# Fitting a helical minibinder to HupF

This site on the hydrogenase assembly protein HupF, from Ktedonobacterales, posed a mixed chemical problem. Greasy side chains lay among aspartates, a histidine and exposed backbone, so a binder had to cover nonpolar surface without leaving polar groups buried and unpaired.

Target sequence: MSKQQCHRNDEHCITCSDEAWPGRILTIDSEAGLAIVQAEQADEEAEVDITLLDQIEPGTQVLVHGGVAISTLEDVLE

Starting binder, 81 residues: MKDLIKLYIKRLRKLARKVKKKKKKKKKKGDDEGVIKTIENILDSLDDIEKETESGKASPSELIERIIRLLNKLKKIIKQD

Folding the sequences together gives this model.
């Protein structure tokens, strides 16, 4: 059973992987704790839980894992 | 995966401490005693997860599952006001 669990091009789908990926926030729904995030390394957008982040605005670069924004890239790089 | 777990823990601690501080400002009402204890238990569980991450004993997916459960618990506390 080697092999292939990927029947769509999901390994090329960075938002579906178990790895964290960098994204940029397009829109924010602070009431829902959600944002639409554009992946920086792919032509994909995802709806992402931003509950863990504070005082962010559209254009902010974030690190996303499992549908959750876990840090801004600025905080990670410090 | 260790780096990812550490980021989750860092952020969840920050959020839990913020929520705890906000609840303590309203401490005149006894309703908040149980909530503050729950937040403290979340922080203790994060400490346990951090130790298990450093030791390498538990699987990363198991540790992330536990973290997500703590996040959901904290989200419920935030929404109860």
């Amino acid at each position: 059973m080697s092999k292939q669990q990927c029947h769509r091009n999901d390994e090329h789908c960075i938002t579906c992987s178990d790895e964290a990926w960098p994204g940029r926030i397009l829109t924010i729904d602070s009431e829902a704790g959600l944002a639409i995030v554009q992946a920086e390394q792919a032509d994909e957008e995802a709806e992402v839980d931003i509950t863990l982040l504070d005082q962010i605005e559209p254009g902010t670069q974030v690190l996303v894992h499992g549908g959750v924004a876990i840090s801004t890239l600025e905080d990670v790089l410090e | 995966m260790k780096d990812l777990i550490k980021l989750y823990i860092k952020r969840l601690r920050k959020l839990a401490r913020k929520v705890k501080k906000k609840k303590k400002k309203k401490k005149k009402k006894g309703d908040d005693e149980g909530v503050i204890k729950t937040i403290e238990n979340i922080l203790d569980s994060l400490d346990d997860i951090e130790k298990e991450t450093e030791s390498g004993k538990a699987s990363p997916s198991e540790l992330i599952e536990r973290i997500i459960r703590l996040l959901n618990k904290l989200k419920k506390i935030i929404k109860q006001d």

Nothing was assayed; all structures and effects on binding were computed predictions.

On binder helix 1, Leu4, Leu7, Tyr8, Arg11, Leu12 and Leu15 covered a patch around target Thr51, Leu52, His65 and Ile70, joined by Ile64 and Leu71 from helix 3. Binder Arg11, Lys18 and Lys75 paired with target Asp75, Asp54 and Asp49, respectively.

Each design was made from and compared with the template, meaning the best design so far. Residues below are the binder's unless marked as the target's.

## L4F/L12R/K18L/L71W

Following L4F/L12R/K18L/L71W, the complex showed severely impaired predicted binding, with no reliable placement of the binder. Leu4 had rested on target His65 and Ile70, and Leu12 and Leu71 had both met target Leu52. Added bulk, a charge beside that leucine or loss of the Lys18 salt bridge could each have contributed.

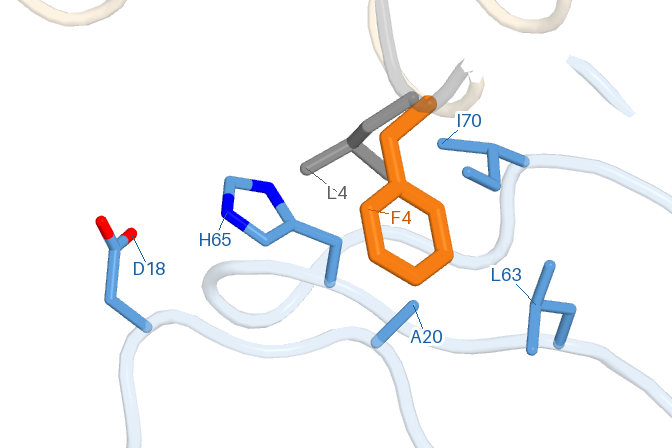
L4F overlaid on the template's pose near target His65 and Ile70, with the old side chain gray, the new one orange and target residues blue. The close-ups each come from a single predicted structure, whose polar contacts are dashed; the description keeps to bonds found in a majority of the models.

## G30K

With G30K, the complex was expected to form about as readily. Neither glycine nor lysine at this loop position kept contact with the target, and the change was not retained.

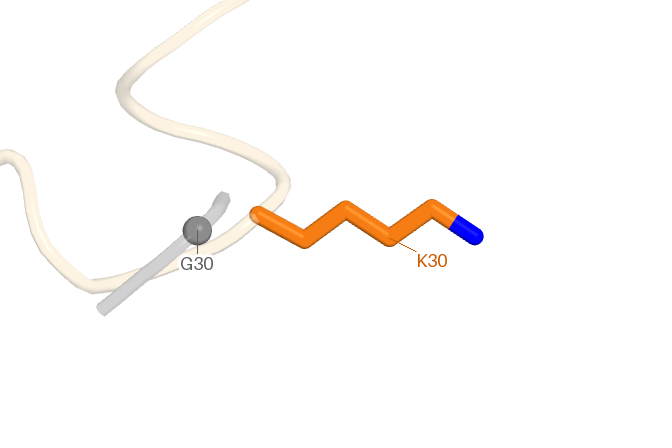
G30K, with the old binder overlaid on the new pose and no target residue close enough to draw.

## L4F/Y8K/R11K/L12Y

In the computational screen, L4F/Y8K/R11K/L12Y was predicted to weaken binding greatly, and no trustworthy complex emerged. Tyr8 had hydrogen-bonded to target His65, and Arg11 to target Ser71 and the Ile70 backbone. Lysine reproduces neither an aromatic ring nor arginine's forked donor group, though the new rings at 4 and 12 may also have interfered.

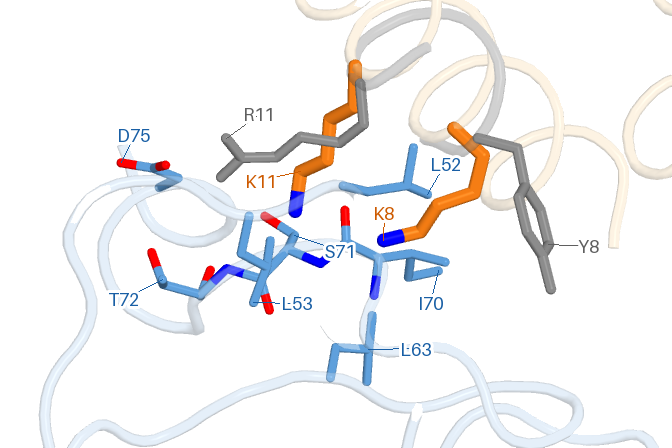
Y8K and R11K overlaid on the template's pose near target Leu52, Ile70, Ser71 and Asp75.

## L15I/L71F

With L15I/L71F introduced, predicted affinity fell sharply, leaving the binding mode uncertain. Both leucines had touched target Thr51, and Leu71 also reached target Leu52 and Val68. Since both replacements were hydrophobic, shape probably mattered at one or both positions.

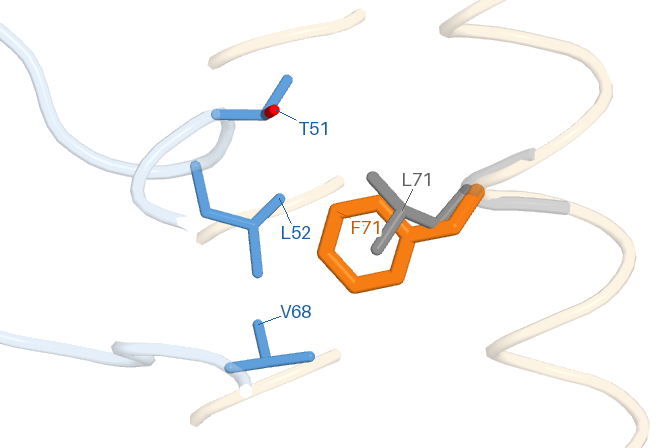
L71F overlaid on the template's pose beside target Thr51, Leu52 and Val68.

## L12Q/L15V

Following L12Q/L15V, modelled binding was badly impaired, and the new contacts could not be assigned. Leu12 had covered target Leu52, and Leu15 target Thr51. A polar amide and a shorter branch plausibly covered that loop less well.

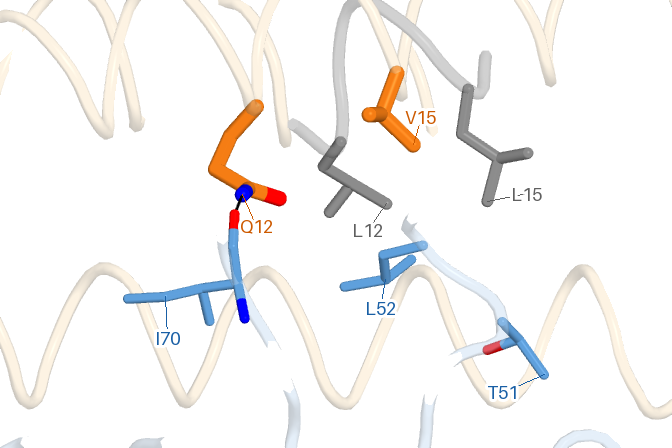
L15V and L12Q near target Thr51, Leu52 and Ile70.

## I5V/I68R

Once the binder carried I5V/I68R, the complex was predicted to form more readily, and this became the template. Neither isoleucine had made lasting contact, nor did Val5. Arg68, however, reached from helix 3 to lie against target Gly66 and hydrogen-bond to the backbone of target His65 and Gly66.

Arginine's long reach and donor groups suit exposed carbonyls, making it the likelier contributor, although it was not tested alone. The gain came despite Tyr8 leaving target Val68 and Arg11 losing its bond to the target Ile70 backbone.

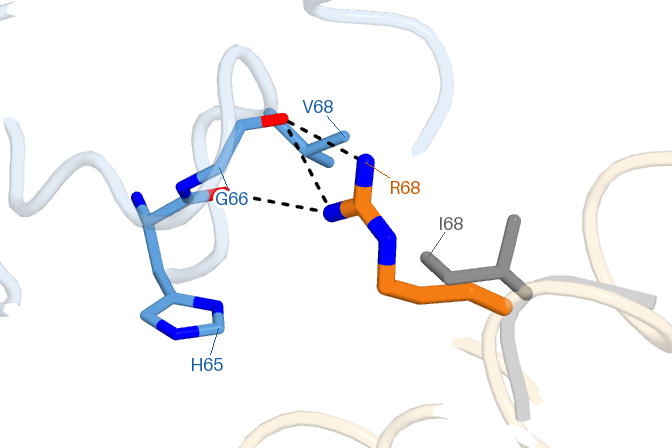
I68R beside target His65, Gly66 and Val68.

## M1S/K18R

M1S/K18R was predicted to strengthen binding, and both changes were carried forward. Position 1 stayed off the interface. Arg18 kept lysine's salt bridge to target Asp54 and also lay against that residue, while Leu15 gained contact with target Leu52. The broad guanidinium group may have fitted this edge better, though Ser1 could also have helped.

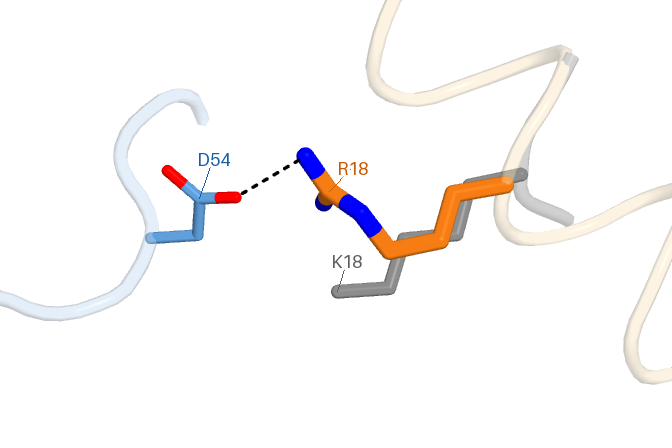
K18R beside target Asp54.

## D81N

With D81N introduced, computed affinity held roughly steady, so the template stayed. The C-terminal residue had no persistent target contact, whether charged or neutral.

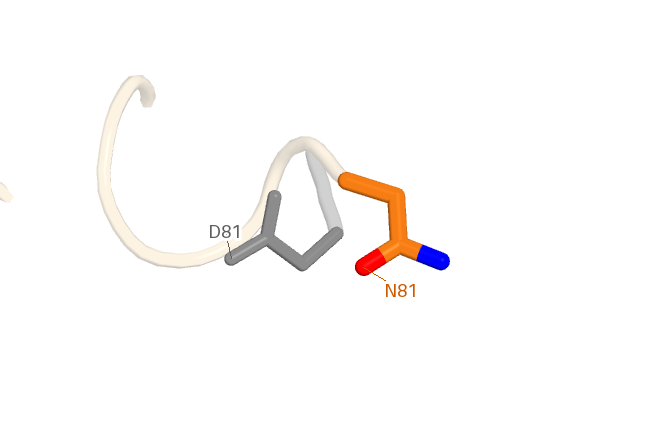
D81N, with no target residue close enough to draw.

## L4I/I64T

Following L4I/I64T, the complex showed poorer predicted binding. Both positions still touched target His65, Ile4 still met target Ile70, and Tyr8 even gained contact with target Leu52. The contacts did not explain the decline; one possibility was that these β-branched residues suited the helices less well.

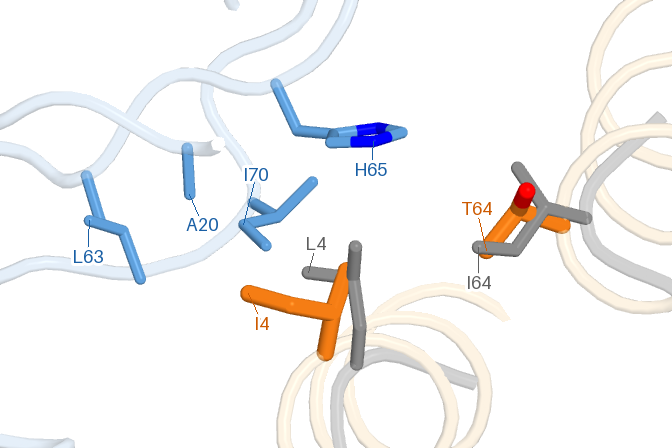
L4I and I64T near target Leu63, His65 and Ile70.

## R11E/R68P

After R11E/R68P, the complex was expected to form far less readily and had no dependable geometry. Glutamate put a negative charge where Arg11 had paired with target Asp75. Proline could not replace Arg68's bonds to the target backbone and may also have distorted helix 3.

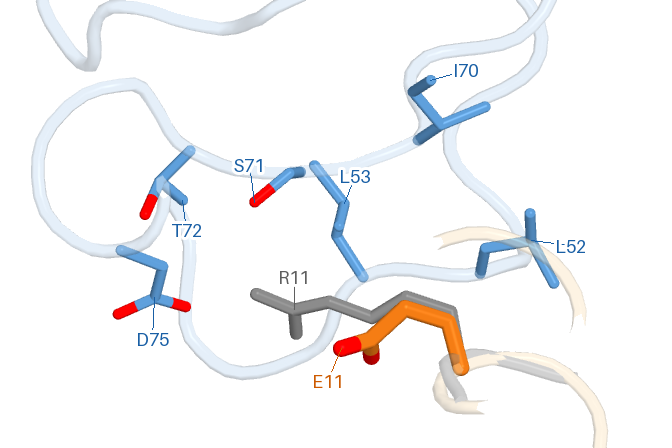
R11E overlaid on the template's pose near target Leu52, Leu53 and Asp75.

## Y8S/R11N

The screen predicted much weaker binding for Y8S/R11N, without a convincing docked arrangement. Tyr8 had covered target His65 and Ile70, while Arg11 had spanned target Leu52, Leu53 and Asp75. The short polar replacements probably could not fill that space.

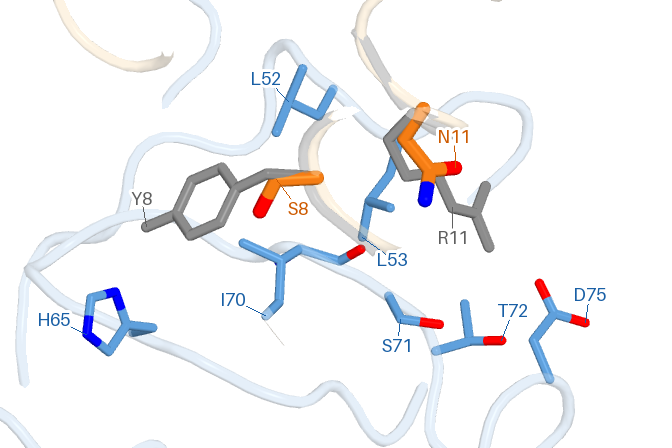
R11N and Y8S overlaid on the template's pose near target Leu52, His65, Ile70 and Asp75.

## L7V/L15E

With L7V/L15E introduced, modelled affinity fell. Val7 still met target Ile70, but Glu15 only grazed target Thr51, where leucine had covered both it and target Leu52. Arg11 also traded contact with target Leu53 for a hydrogen bond to target Ser71. A carboxylate likely made a poor cover for nonpolar surface near aspartates, though valine's share was unresolved.

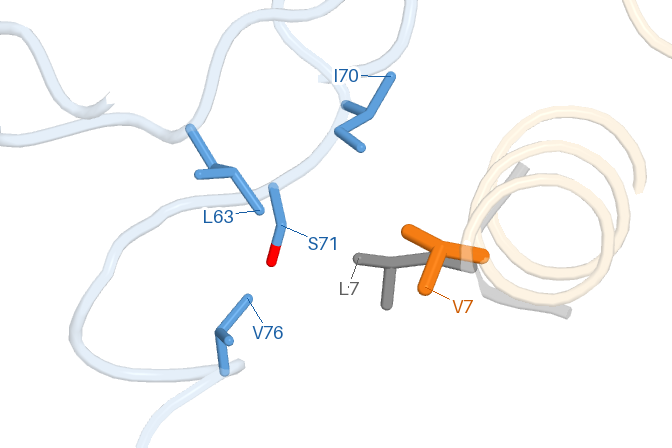
L7V near target Leu63, Ile70, Ser71 and Val76.

## L7Q/R18K

Following L7Q/R18K, predicted binding was impaired. Gln7 stayed on target Ile70, setting a polar group against hydrocarbon. Lys18 kept the salt bridge to target Asp54 but lost arginine's packing, and Arg11 left target Leu53 while bonding to the target Ile70 backbone. Either change could have caused the decline.

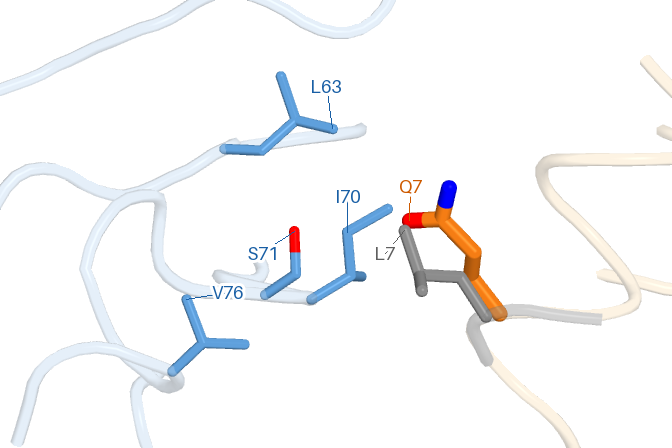
L7Q near target Leu63, Ile70, Ser71 and Val76.

## L71Q

With the binder carrying L71Q, the complex was predicted to form less readily. Gln71 kept contact with target Leu52 and added hydrogen bonds to target Asp49 and Thr51, while Leu15 lost its hold on that threonine. An amide must shed water to enter an interface, and the new bonds apparently did not repay that cost and the lost packing.

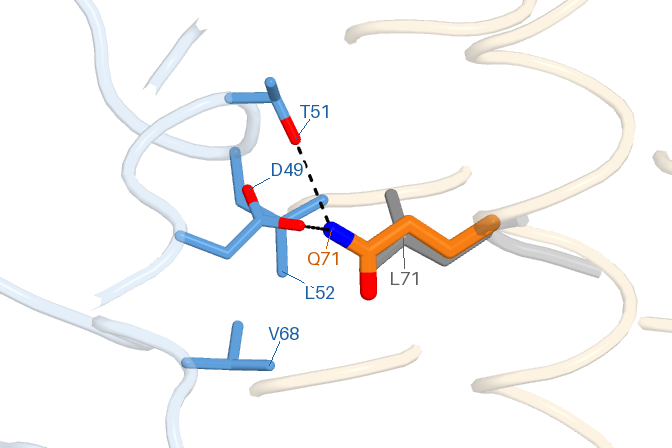
L71Q among target Asp49, Thr51, Leu52 and Val68.

## Y8S

Y8S alone was predicted to weaken binding drastically. Tyrosine had lain against target His65 and Ile70 and hydrogen-bonded to the histidine's side chain and backbone, whereas serine merely brushed target Leu52 and Ile70. Arg11 gained hydrogen bonds to target Ile70 and Ser71, and Arg68 shifted its packing from target Gly66 to Val68, without compensating. Evidently a hydroxyl was of little use without the ring that positioned it.

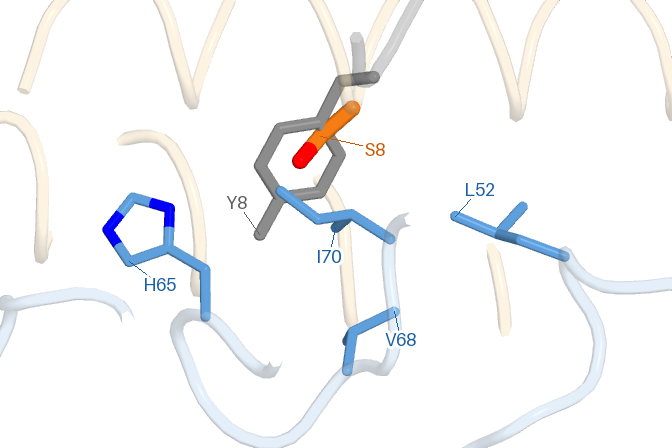
Y8S near target Leu52, His65, Val68 and Ile70.

## R11Q/K37R/K57L/L74M

With R11Q/K37R/K57L/L74M introduced, predicted affinity rose, and all four changes entered the template. Gln11 gave up target Leu53 and the salt bridge to target Asp75, but stayed on target Leu52, touched target Ile70 and bonded to its backbone. Leu15 lost contact with target Thr51.

Positions 37 (helix 2), 57 (a loop) and 74 (helix 3) remained off the interface but could have acted through the fold. No single change could be credited, although the salt bridge was dispensable in this background.

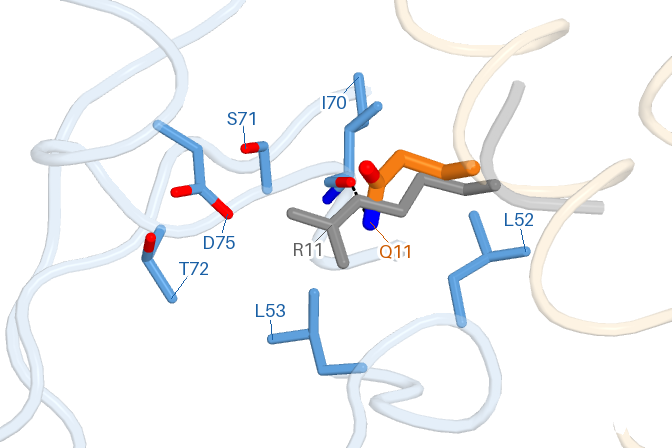
R11Q near target Leu52, Ile70, Ser71 and Asp75.

## R18A/R68N

Following R18A/R68N, the complex showed reduced computed binding. Ala18 no longer engaged target Asp54, and Asn68 only skimmed target Val68, losing the backbone bonds to target His65 and Gly66. Gln11 also stopped packing against target Ile70. Both replacements seemed too short, but their effects were not separated.

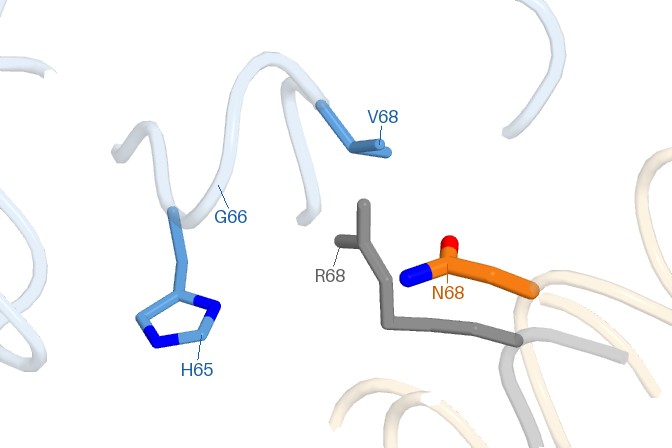
R68N near target His65, Gly66 and Val68.

## L7I

After L7I, the complex was expected to form more readily, and the change was kept. Leucine had touched target Ile70 and Ser71, while isoleucine retained only the former, and Gln11 lost its packing on that same residue. The contacts did not account for the gain, which may have reflected a subtler fit.

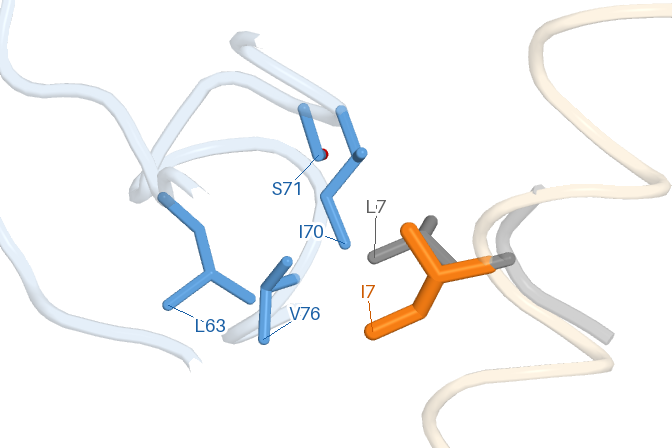
L7I near target Leu63, Ile70, Ser71 and Val76.

## L4Q/I7V/I64Y/K75H

In the screen, L4Q/I7V/I64Y/K75H was predicted to weaken binding severely, yielding no credible complex. Leu4 and Ile64 had covered target His65, Ile7 had met target Ile70, and Lys75 had paired with target Asp49. Altered polarity and size in the patch, or a mostly neutral histidine replacing lysine, could have been responsible.

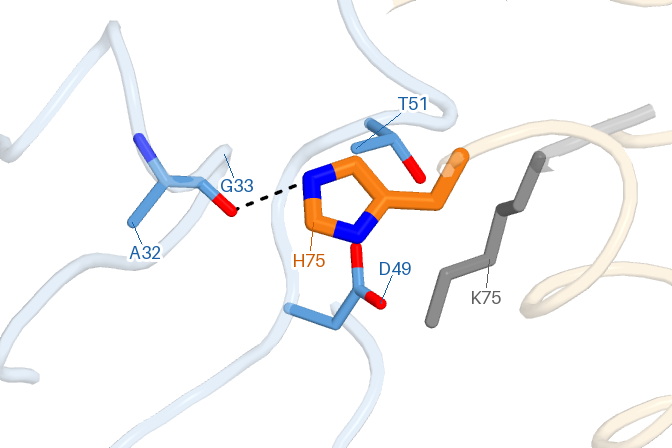
K75H near target Asp49 and Thr51.

## What the predictions favored

The best design carried M1S/I5V/L7I/R11Q/K18R/K37R/K57L/I68R/L74M. It was predicted to bind far better than the starting binder, with a confidently modelled interface.

Best sequence: SKDLVKIYIKQLRKLARRVKKKKKKKKKKGDDEGVIRTIENILDSLDDIEKETESGLASPSELIERIRRLLNKMKKIIKQD

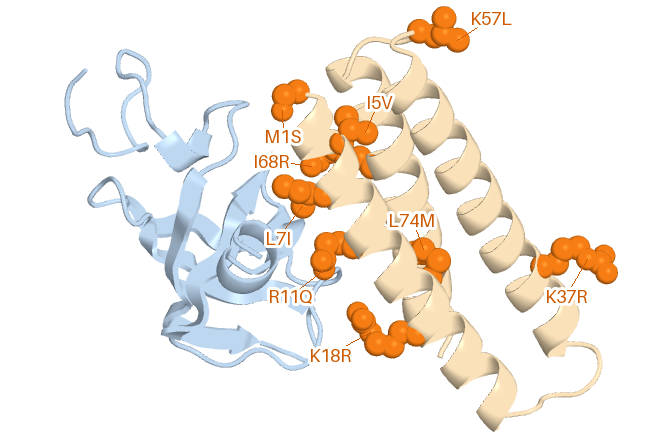
The whole final complex, with the target pale blue, the binder pale orange and side chains that differ from the start as orange spheres.

The predictions favored a tyrosine at 8, bonded to target His65 and surrounded by aliphatic side chains: Leu4 and Ile64 on target His65, Ile7 on target Ile70, and Leu12, Leu15 and Leu71 around target Leu52. Single changes supported Tyr8, Ile7 and Leu71, while the other preferences rested on combined changes.

Around that patch, they favored long polar side chains: Arg18 at target Asp54, Arg68 at the backbone of target His65 and Gly66, and Lys75 at target Asp49. Position 11 accepted neutral glutamine, which ended up against target Leu52 and Ser71.

The predictions argued against shrinking Tyr8 or making position 71 polar, even for extra hydrogen bonds. They also disfavored combinations that swapped the patch's aliphatic residues for aromatic, polar or charged ones, shortened the arginines at 18 and 68, or paired an acid at 11 with a proline in helix 3.